User: The target is the DUF6894 domain-containing protein from Methylobacterium soli.

Target sequence: MPHFHFHLQTPDGWEQDEDGLEIVNLETAYLNACRAIPDMAADMIRRGQQPMRFAFEIADAGGLVLMEVPFSEVLDKDRRPRQPAQAAWGRKAREEIARTERLCAAIEQNQKALSATLQTTRELMARARKVGAQNPWHVPS

Starting minibinder: MSEKEIDKKMIKKNKKILIKILKKIEKLLKIAEKAKKEASKIPDEEAAEDLAERLQKLINNFKDLKKEVEELLKN

Every structure and binding effect discussed here is predicted by computation, not measured.

True or false: the binder mutant p.Arg54Gln is predicted to bind less tightly than the incumbent, the best design so far.

Advisor: True, predicted binding is weaker. Arg54, in the binder's second helix, lies against target Cys104 and forms a salt bridge with Glu108. Glutamine only grazes Cys104, and the binder shifts. Losing the charge pair plausibly contributes. The starting design remains the incumbent.

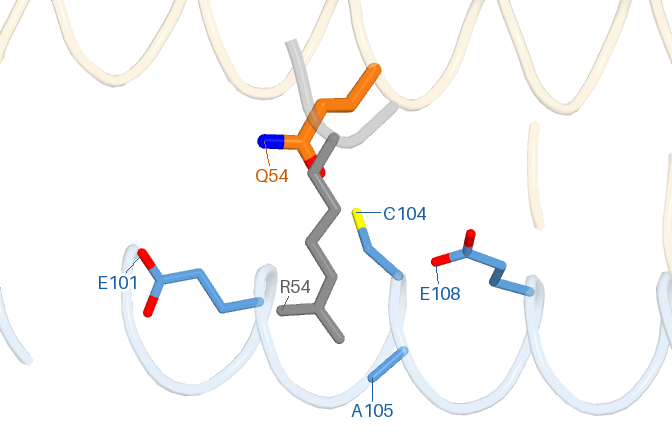
The p.Arg54Gln site, with the old side chain gray, the new one orange, and target residues including Cys104 and Glu108 blue. Each close-up shows one of several predicted models, with close polar atoms joined by dashes; the description keeps to bonds found in a majority of the models.

User: Summarise the predicted binding consequence of p.Ile17Ala, p.Ile31His and p.Arg54Lys together.

Advisor: Greatly reduced binding, with no reliable placement of the mutant. In the incumbent's first helix, Ile17 skims target Thr121, while Ile31 meets Leu26 and Ile107. Polar histidine may suit that greasy patch poorly, but neither it nor the loss of binder Arg54 can be singled out.

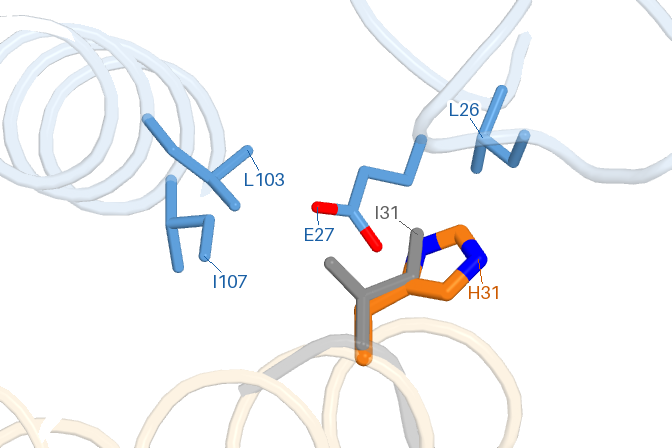
The p.Ile31His change, overlaid on the incumbent's pose near target Leu26 and Ile107.

User: Classify the modelled effect of p.Ile21Leu, p.Asp44Glu and p.Leu51Gln on binding as increased, decreased or unchanged.

Advisor: Sharply decreased, and the binder sits differently. Its residue 21 leaves target Leu114, Thr117 and Leu118 for Cys104 and Ile107. Residue 51 leaves Ile97, Thr100 and Glu101 for Thr120, Leu124 and a hydrogen bond to Thr121. Loop residue 44 loses Ile97. The new contacts apparently cannot replace the original fit.

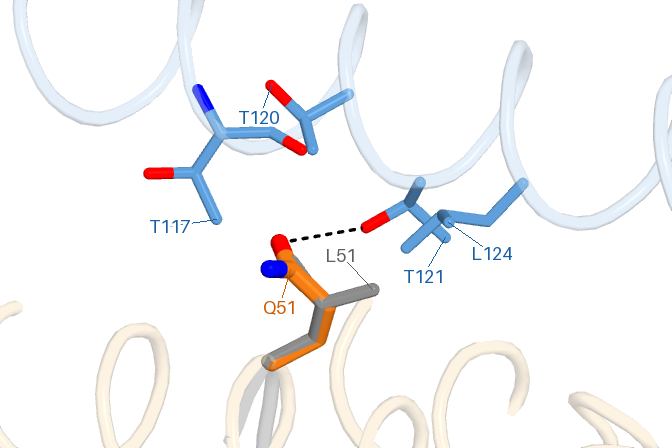
The p.Leu51Gln change beside target Thr120, Thr121 and Leu124.

User: Does predicted binding survive p.Leu58Ala intact?

Advisor: No, it weakens. Binder Leu58 rests against target Ile107 and Glu108, with a backbone hydrogen bond to Gln111. Alanine only brushes Ile107 and Gln111, suggesting it is too short to fill the site. Binder Lys24 gains a hydrogen bond to target Asn110, which does not compensate.

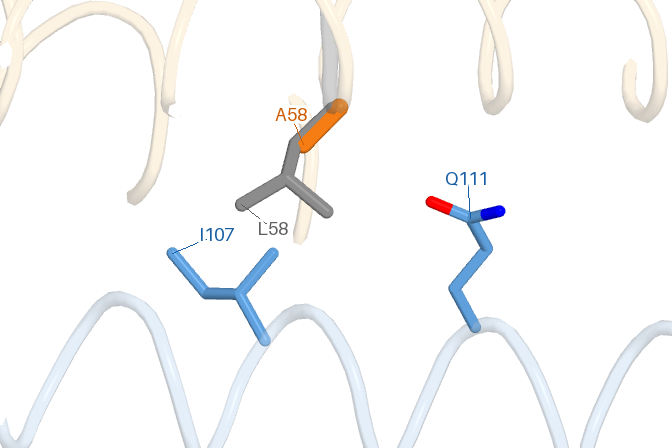
The p.Leu58Ala change with target Ile107 and Gln111.

User: What would you expect if p.Lys24Phe were applied to the binder?

Advisor: Expect much weaker binding, with no trustworthy bound arrangement. Lys24, in the first helix, lies along target Leu64, Val65, Leu66 and Leu114 and hydrogen-bonds to the Val65 backbone. Despite those hydrophobic neighbours, the site seems to prefer a flexible chain with a polar tip to a rigid ring.

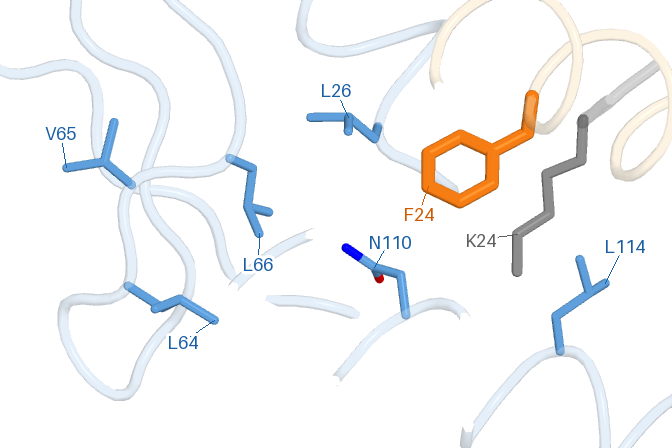
The p.Lys24Phe change among target Leu64, Val65, Leu66 and Leu114.

User: Are p.Ile17Ala, p.Asp44Lys and p.Leu58Thr tolerated without loss of predicted affinity?

Advisor: No, much is lost. Binder residues 17 and 44 disengage, and Thr58 only skims target Ile107, Glu108 and Gln111. Binder Asn14 and Lys15 lose target Thr121 and Met125 respectively, although Ala32 gains Ile107. This fits a need for hydrophobic bulk at binder position 58 without isolating it.

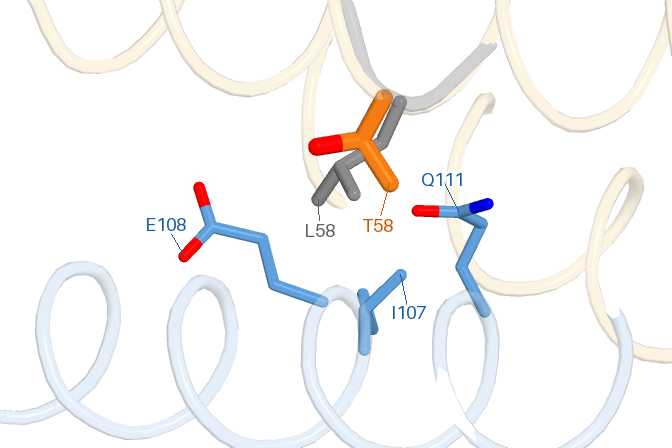
The p.Leu58Thr change facing target Ile107, Glu108 and Gln111.

User: True or false: combining p.Asp7Tyr, p.Asn61Ser and p.Phe62Asn gives weaker predicted binding than the incumbent's.

Advisor: False; it is roughly equal. Binder Asp7 grazes target Ala128 and Gly132, whereas tyrosine settles against Val131 and Gly132. Ser61 gives up asparagine's hydrogen bond to target Gln111, and Asn62 loosens phenylalanine's hold on Ile107 and Gln111. Gains may offset losses. The incumbent stays.

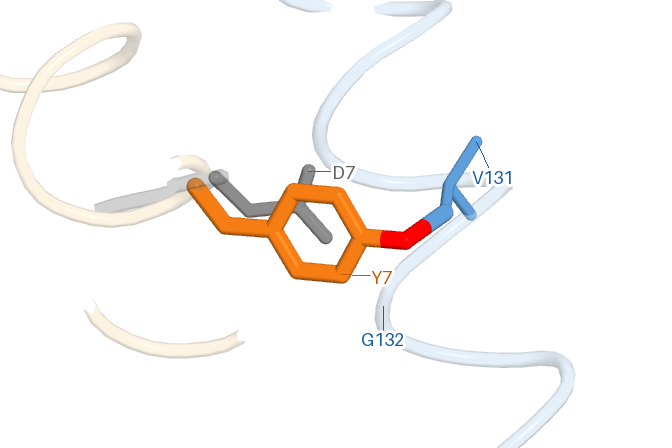
The p.Asp7Tyr change next to target Val131 and Gly132.

User: Summarise what p.Glu38Lys, p.Ala47Ile and p.Leu55Met do to modelled binding.

Advisor: They reduce it. Binder Lys38 makes a faint new contact with target Glu96, Ile47 retains Ile97, and Met55 adds Ile107 to leucine's contact with Cys104. Binder Leu51 loses target Ile97, but the contacts do not clearly explain the decline.

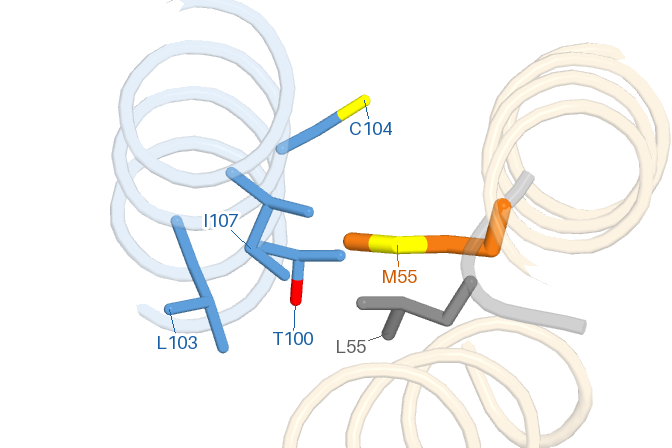
The p.Leu55Met change near target Cys104 and Ile107.

User: Is predicted binding increased, decreased or unchanged by p.Leu18Arg, p.Ile31Val and p.Glu38Asn?

Advisor: Greatly decreased. The binder moves, and its residue 18 trades target Thr121 and Met125 for a salt bridge with Glu96. Val31 now meets target Leu118, Asn38 grazes Met125, and binder Asn14 and Lys15 lose Met125. A charge may be unwelcome in leucine's old site, though the other changes could contribute.

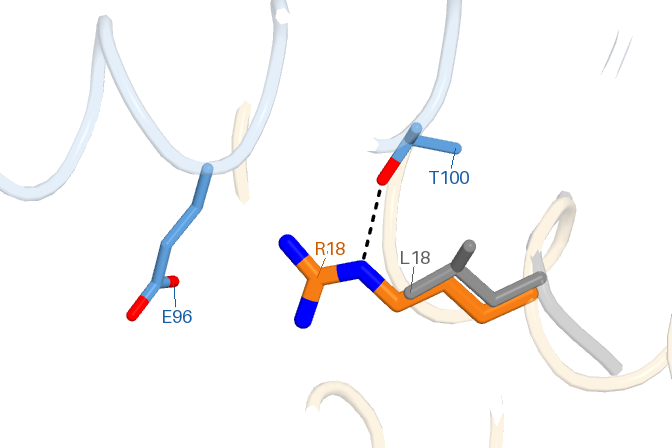
The p.Leu18Arg change with target Glu96 and Thr100.

User: Does binding come through p.Asp7Ser intact in the prediction?

Advisor: Yes, and it improves. Asp7, early in the binder's first helix, only brushes target Ala128 and Gly132. Serine hydrogen-bonds to the Ala128 backbone, probably because its hydroxyl can donate to a carbonyl, as charged aspartate cannot. This mutant becomes the incumbent.

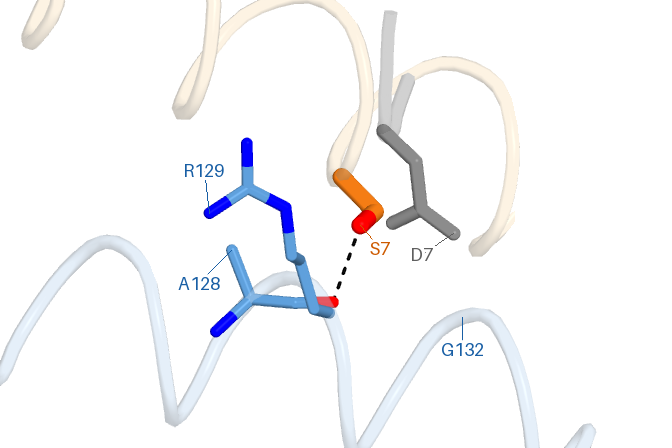
The p.Asp7Ser change beside target Ala128, Arg129 and Gly132.

User: What would you expect from adding p.Leu18Phe?

Advisor: Expect weaker binding, likely. Phenylalanine keeps leucine's contacts with target Thr121 and Met125 and adds Leu118, while binder Ile11 swaps target Ala128 for Met125. The extra contact does not explain a loss, though the ring may subtly disturb the helix's seating. Leu18 stays.

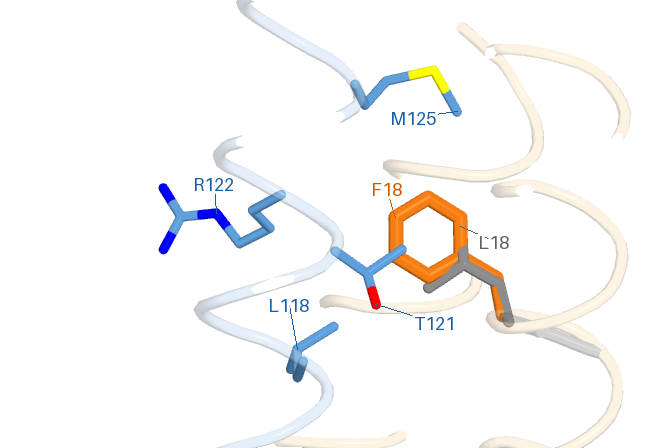
The p.Leu18Phe change against target Leu118, Thr121 and Met125.

User: Is the combination of p.Leu55Phe, p.Leu65Met and p.Asn75Ser tolerated without loss of computed affinity?

Advisor: Yes, and computed affinity even improves. In the second helix, Phe55 extends leucine's contact with target Cys104 to Thr100 and Ile107. Met65 keeps target Ser115 and adds Gln111, Leu114 and Leu118. Terminal Ser75 hydrogen-bonds to target Arg129 through backbone and side chain, where asparagine had only slight contact. Binder Ile31 loses target Ile107, and Leu51 loses Ile97. Fuller coverage of the target helix may explain the gain, but no change earns sole credit. All three enter the incumbent.

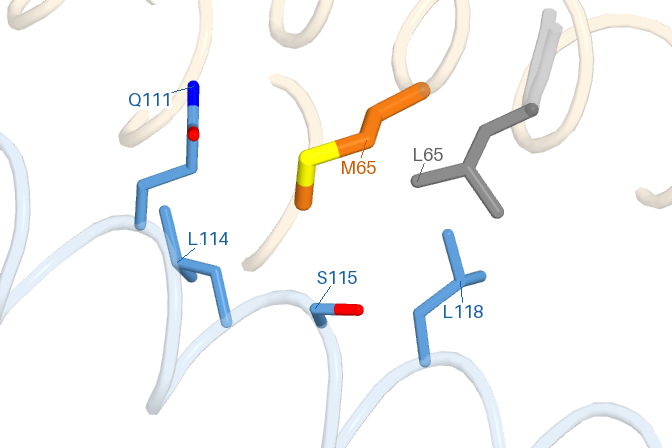
The p.Leu65Met change among target Gln111, Leu114, Ser115 and Leu118.

User: True or false: the p.Ala35Gly mutant is predicted to bind less tightly than the incumbent.

Advisor: False; binding is about equal. Binder Ala35 skims target Leu103 and glycine skims Thr100, so the methyl group seems to contribute little. Binder Arg54 gains a salt bridge with target Glu101, while Ile42 loses Glu96. The change is not kept.

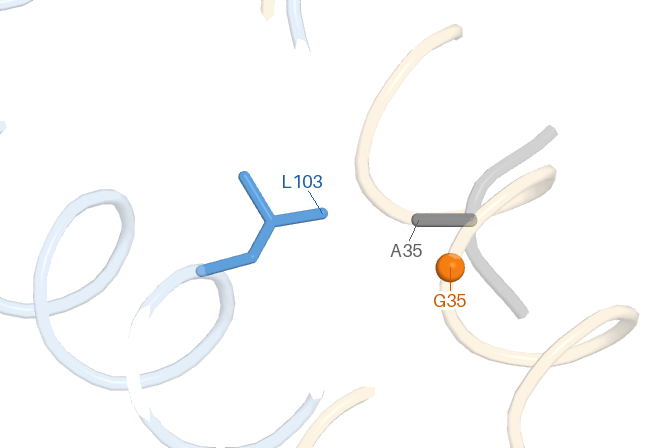
The p.Ala35Gly change near target Leu103.

User: Summarise the predicted consequence of p.Ala32Ile, p.Arg54Asn and p.Val69Trp.

Advisor: Severely reduced binding, without a dependable model of the complex. In the incumbent, Ala32 grazes target Ile107, Arg54 meets Cys104, and Val69 meets Leu118. The larger isoleucine and tryptophan could crowd the interface, and asparagine lacks arginine's reach and charge, but their effects cannot be separated.

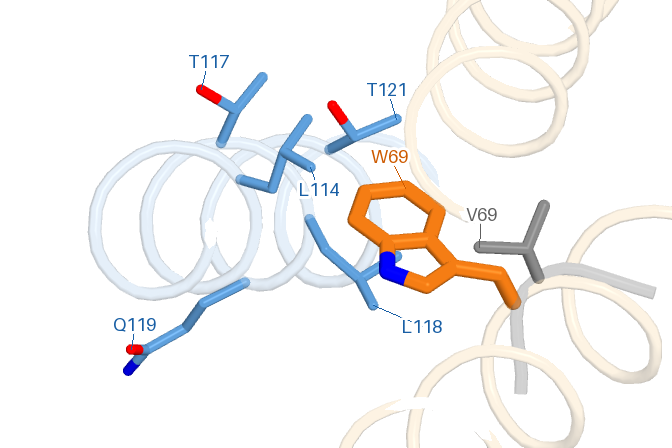
The p.Val69Trp change, overlaid on the incumbent's pose near target Leu114, Leu118 and Thr121.

User: Classify predicted binding with p.Leu28Phe, p.Ala47Glu and p.Leu51Phe as increased, decreased or unchanged.

Advisor: Essentially unchanged. Binder Phe28 presses against target Asn110 and Leu114, which leucine only brushed. Glu47 retains target Ile97, and Phe51 adds Ile97 to Thr100 and Glu101. There appears to be room for these larger side chains but no net reward, so the incumbent stands.

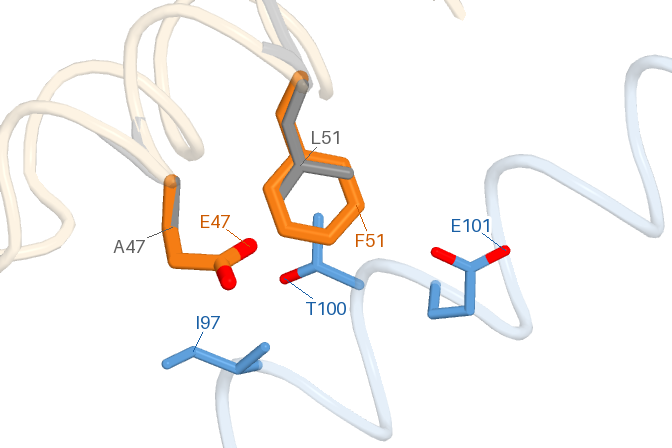
The p.Leu51Phe and p.Ala47Glu changes with target Ile97, Thr100 and Glu101.

User: Does modelled binding survive p.Ile17Thr, p.Ala32Gly and p.Asn61Pro intact?

Advisor: No, it weakens greatly. Binder Thr17 sits closer to target Thr121, Gly32 still grazes Ile107, and Pro61 touches Gln111 without asparagine's hydrogen bond. The mutant with Ser61 lost that bond too, without net harm, so helix destabilisation by proline, perhaps aided by glycine, seems a likelier cause.

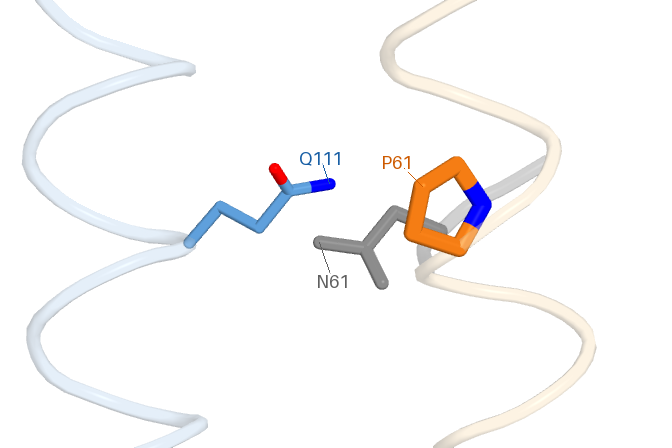
The p.Asn61Pro change opposite target Gln111.

User: What would you expect from p.Lys27Arg, p.Pro43Phe and p.Ala47Lys?

Advisor: Expect roughly unchanged binding. Binder residue 27 loses its salt bridge with target Asp60, loop residue 43 loses Trp89, and Lys47 retains Ile97. Binder Lys24 gains a hydrogen bond to target Asn110. The lost contacts may be peripheral. None of these changes is adopted.

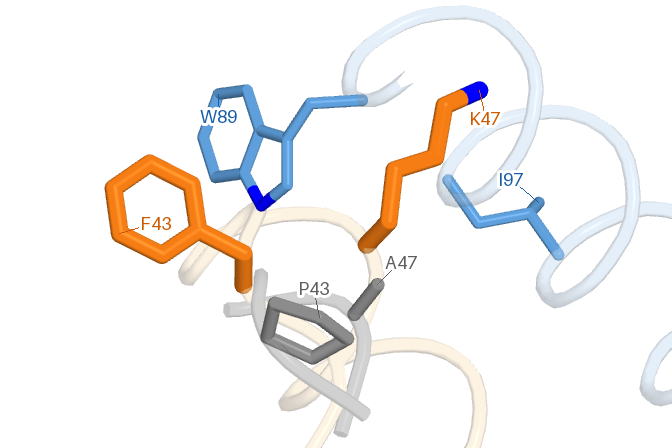
The p.Pro43Phe and p.Ala47Lys changes with target Trp89 and Ile97.

User: Are p.Ser7Tyr, p.Pro43Met and p.Leu58Tyr tolerated without loss of predicted affinity?

Advisor: No, predicted affinity falls. Binder Tyr7 touches target Ala128 and Val131 but forfeits serine's hydrogen bond, and Met43 loses Trp89. Tyr58 keeps leucine's contacts, adding target Cys104 and a hydrogen bond to Glu108. Giving up the helpful serine may outweigh those additions, though this mutant cannot establish that.

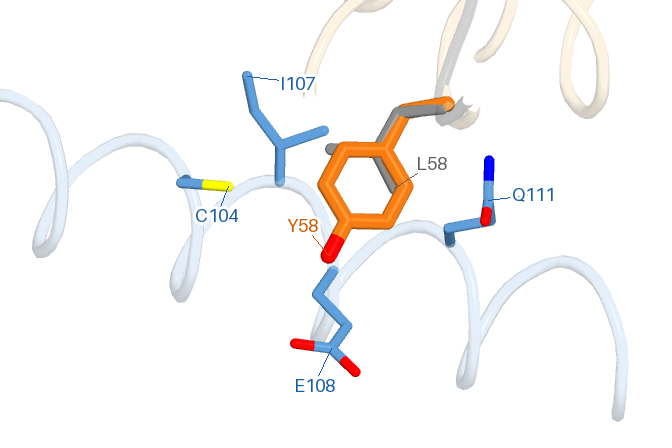
The p.Leu58Tyr change among target Cys104, Ile107, Glu108 and Gln111.

User: Which design is best overall, and what does this target want from a binder?

Advisor: The best carries p.Asp7Ser, p.Leu55Phe, p.Leu65Met and p.Asn75Ser. It is predicted to bind better than the start, with a confidently modelled interface.

Final sequence: MSEKEISKKMIKKNKKILIKILKKIEKLLKIAEKAKKEASKIPDEEAAEDLAERFQKLINNFKDMKKEVEELLKS

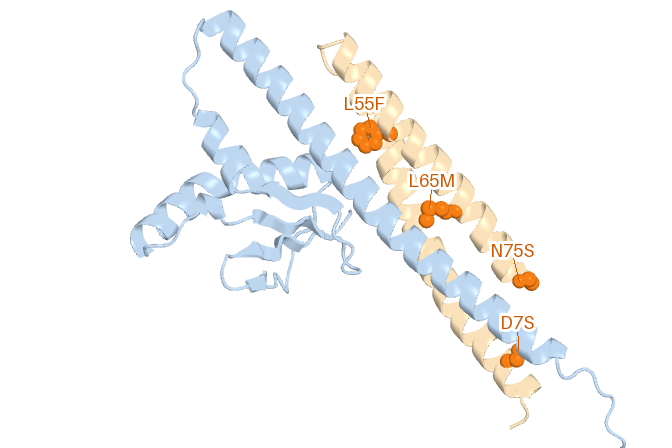
The final complex, with the target pale blue, the binder pale orange and side chains differing from the start as orange spheres.

The predictions favor two binder helices laying hydrophobic side chains along the target's helical surface from Ile97 to Arg129. Leucine suits binder position 18, against target Thr121 and Met125, and position 58, against Ile107 and Glu108. Binder Ile21, Phe55 and Met65 cover the target's Thr100 to Leu118 stretch, although the last two were favored only together with Ser75.

Among polar binder residues, the predictions favor a small hydrogen-bond donor at 7 for the target's Ala128 backbone, flexible lysine at 24 beside target Leu64 and Leu114, and arginine at 54 beside Cys104. Positions 35, 43 and 47 look more forgiving, the last two judging only from combined changes.

The predictions argue against phenylalanine at binder positions 18 or 24, alanine at 58 and glutamine at 54. Less directly, they discourage polar replacements at hydrophobic contacts such as 18, 31 and 51, and proline within a helix. Extra bulk or contact alone does not reliably improve predicted binding.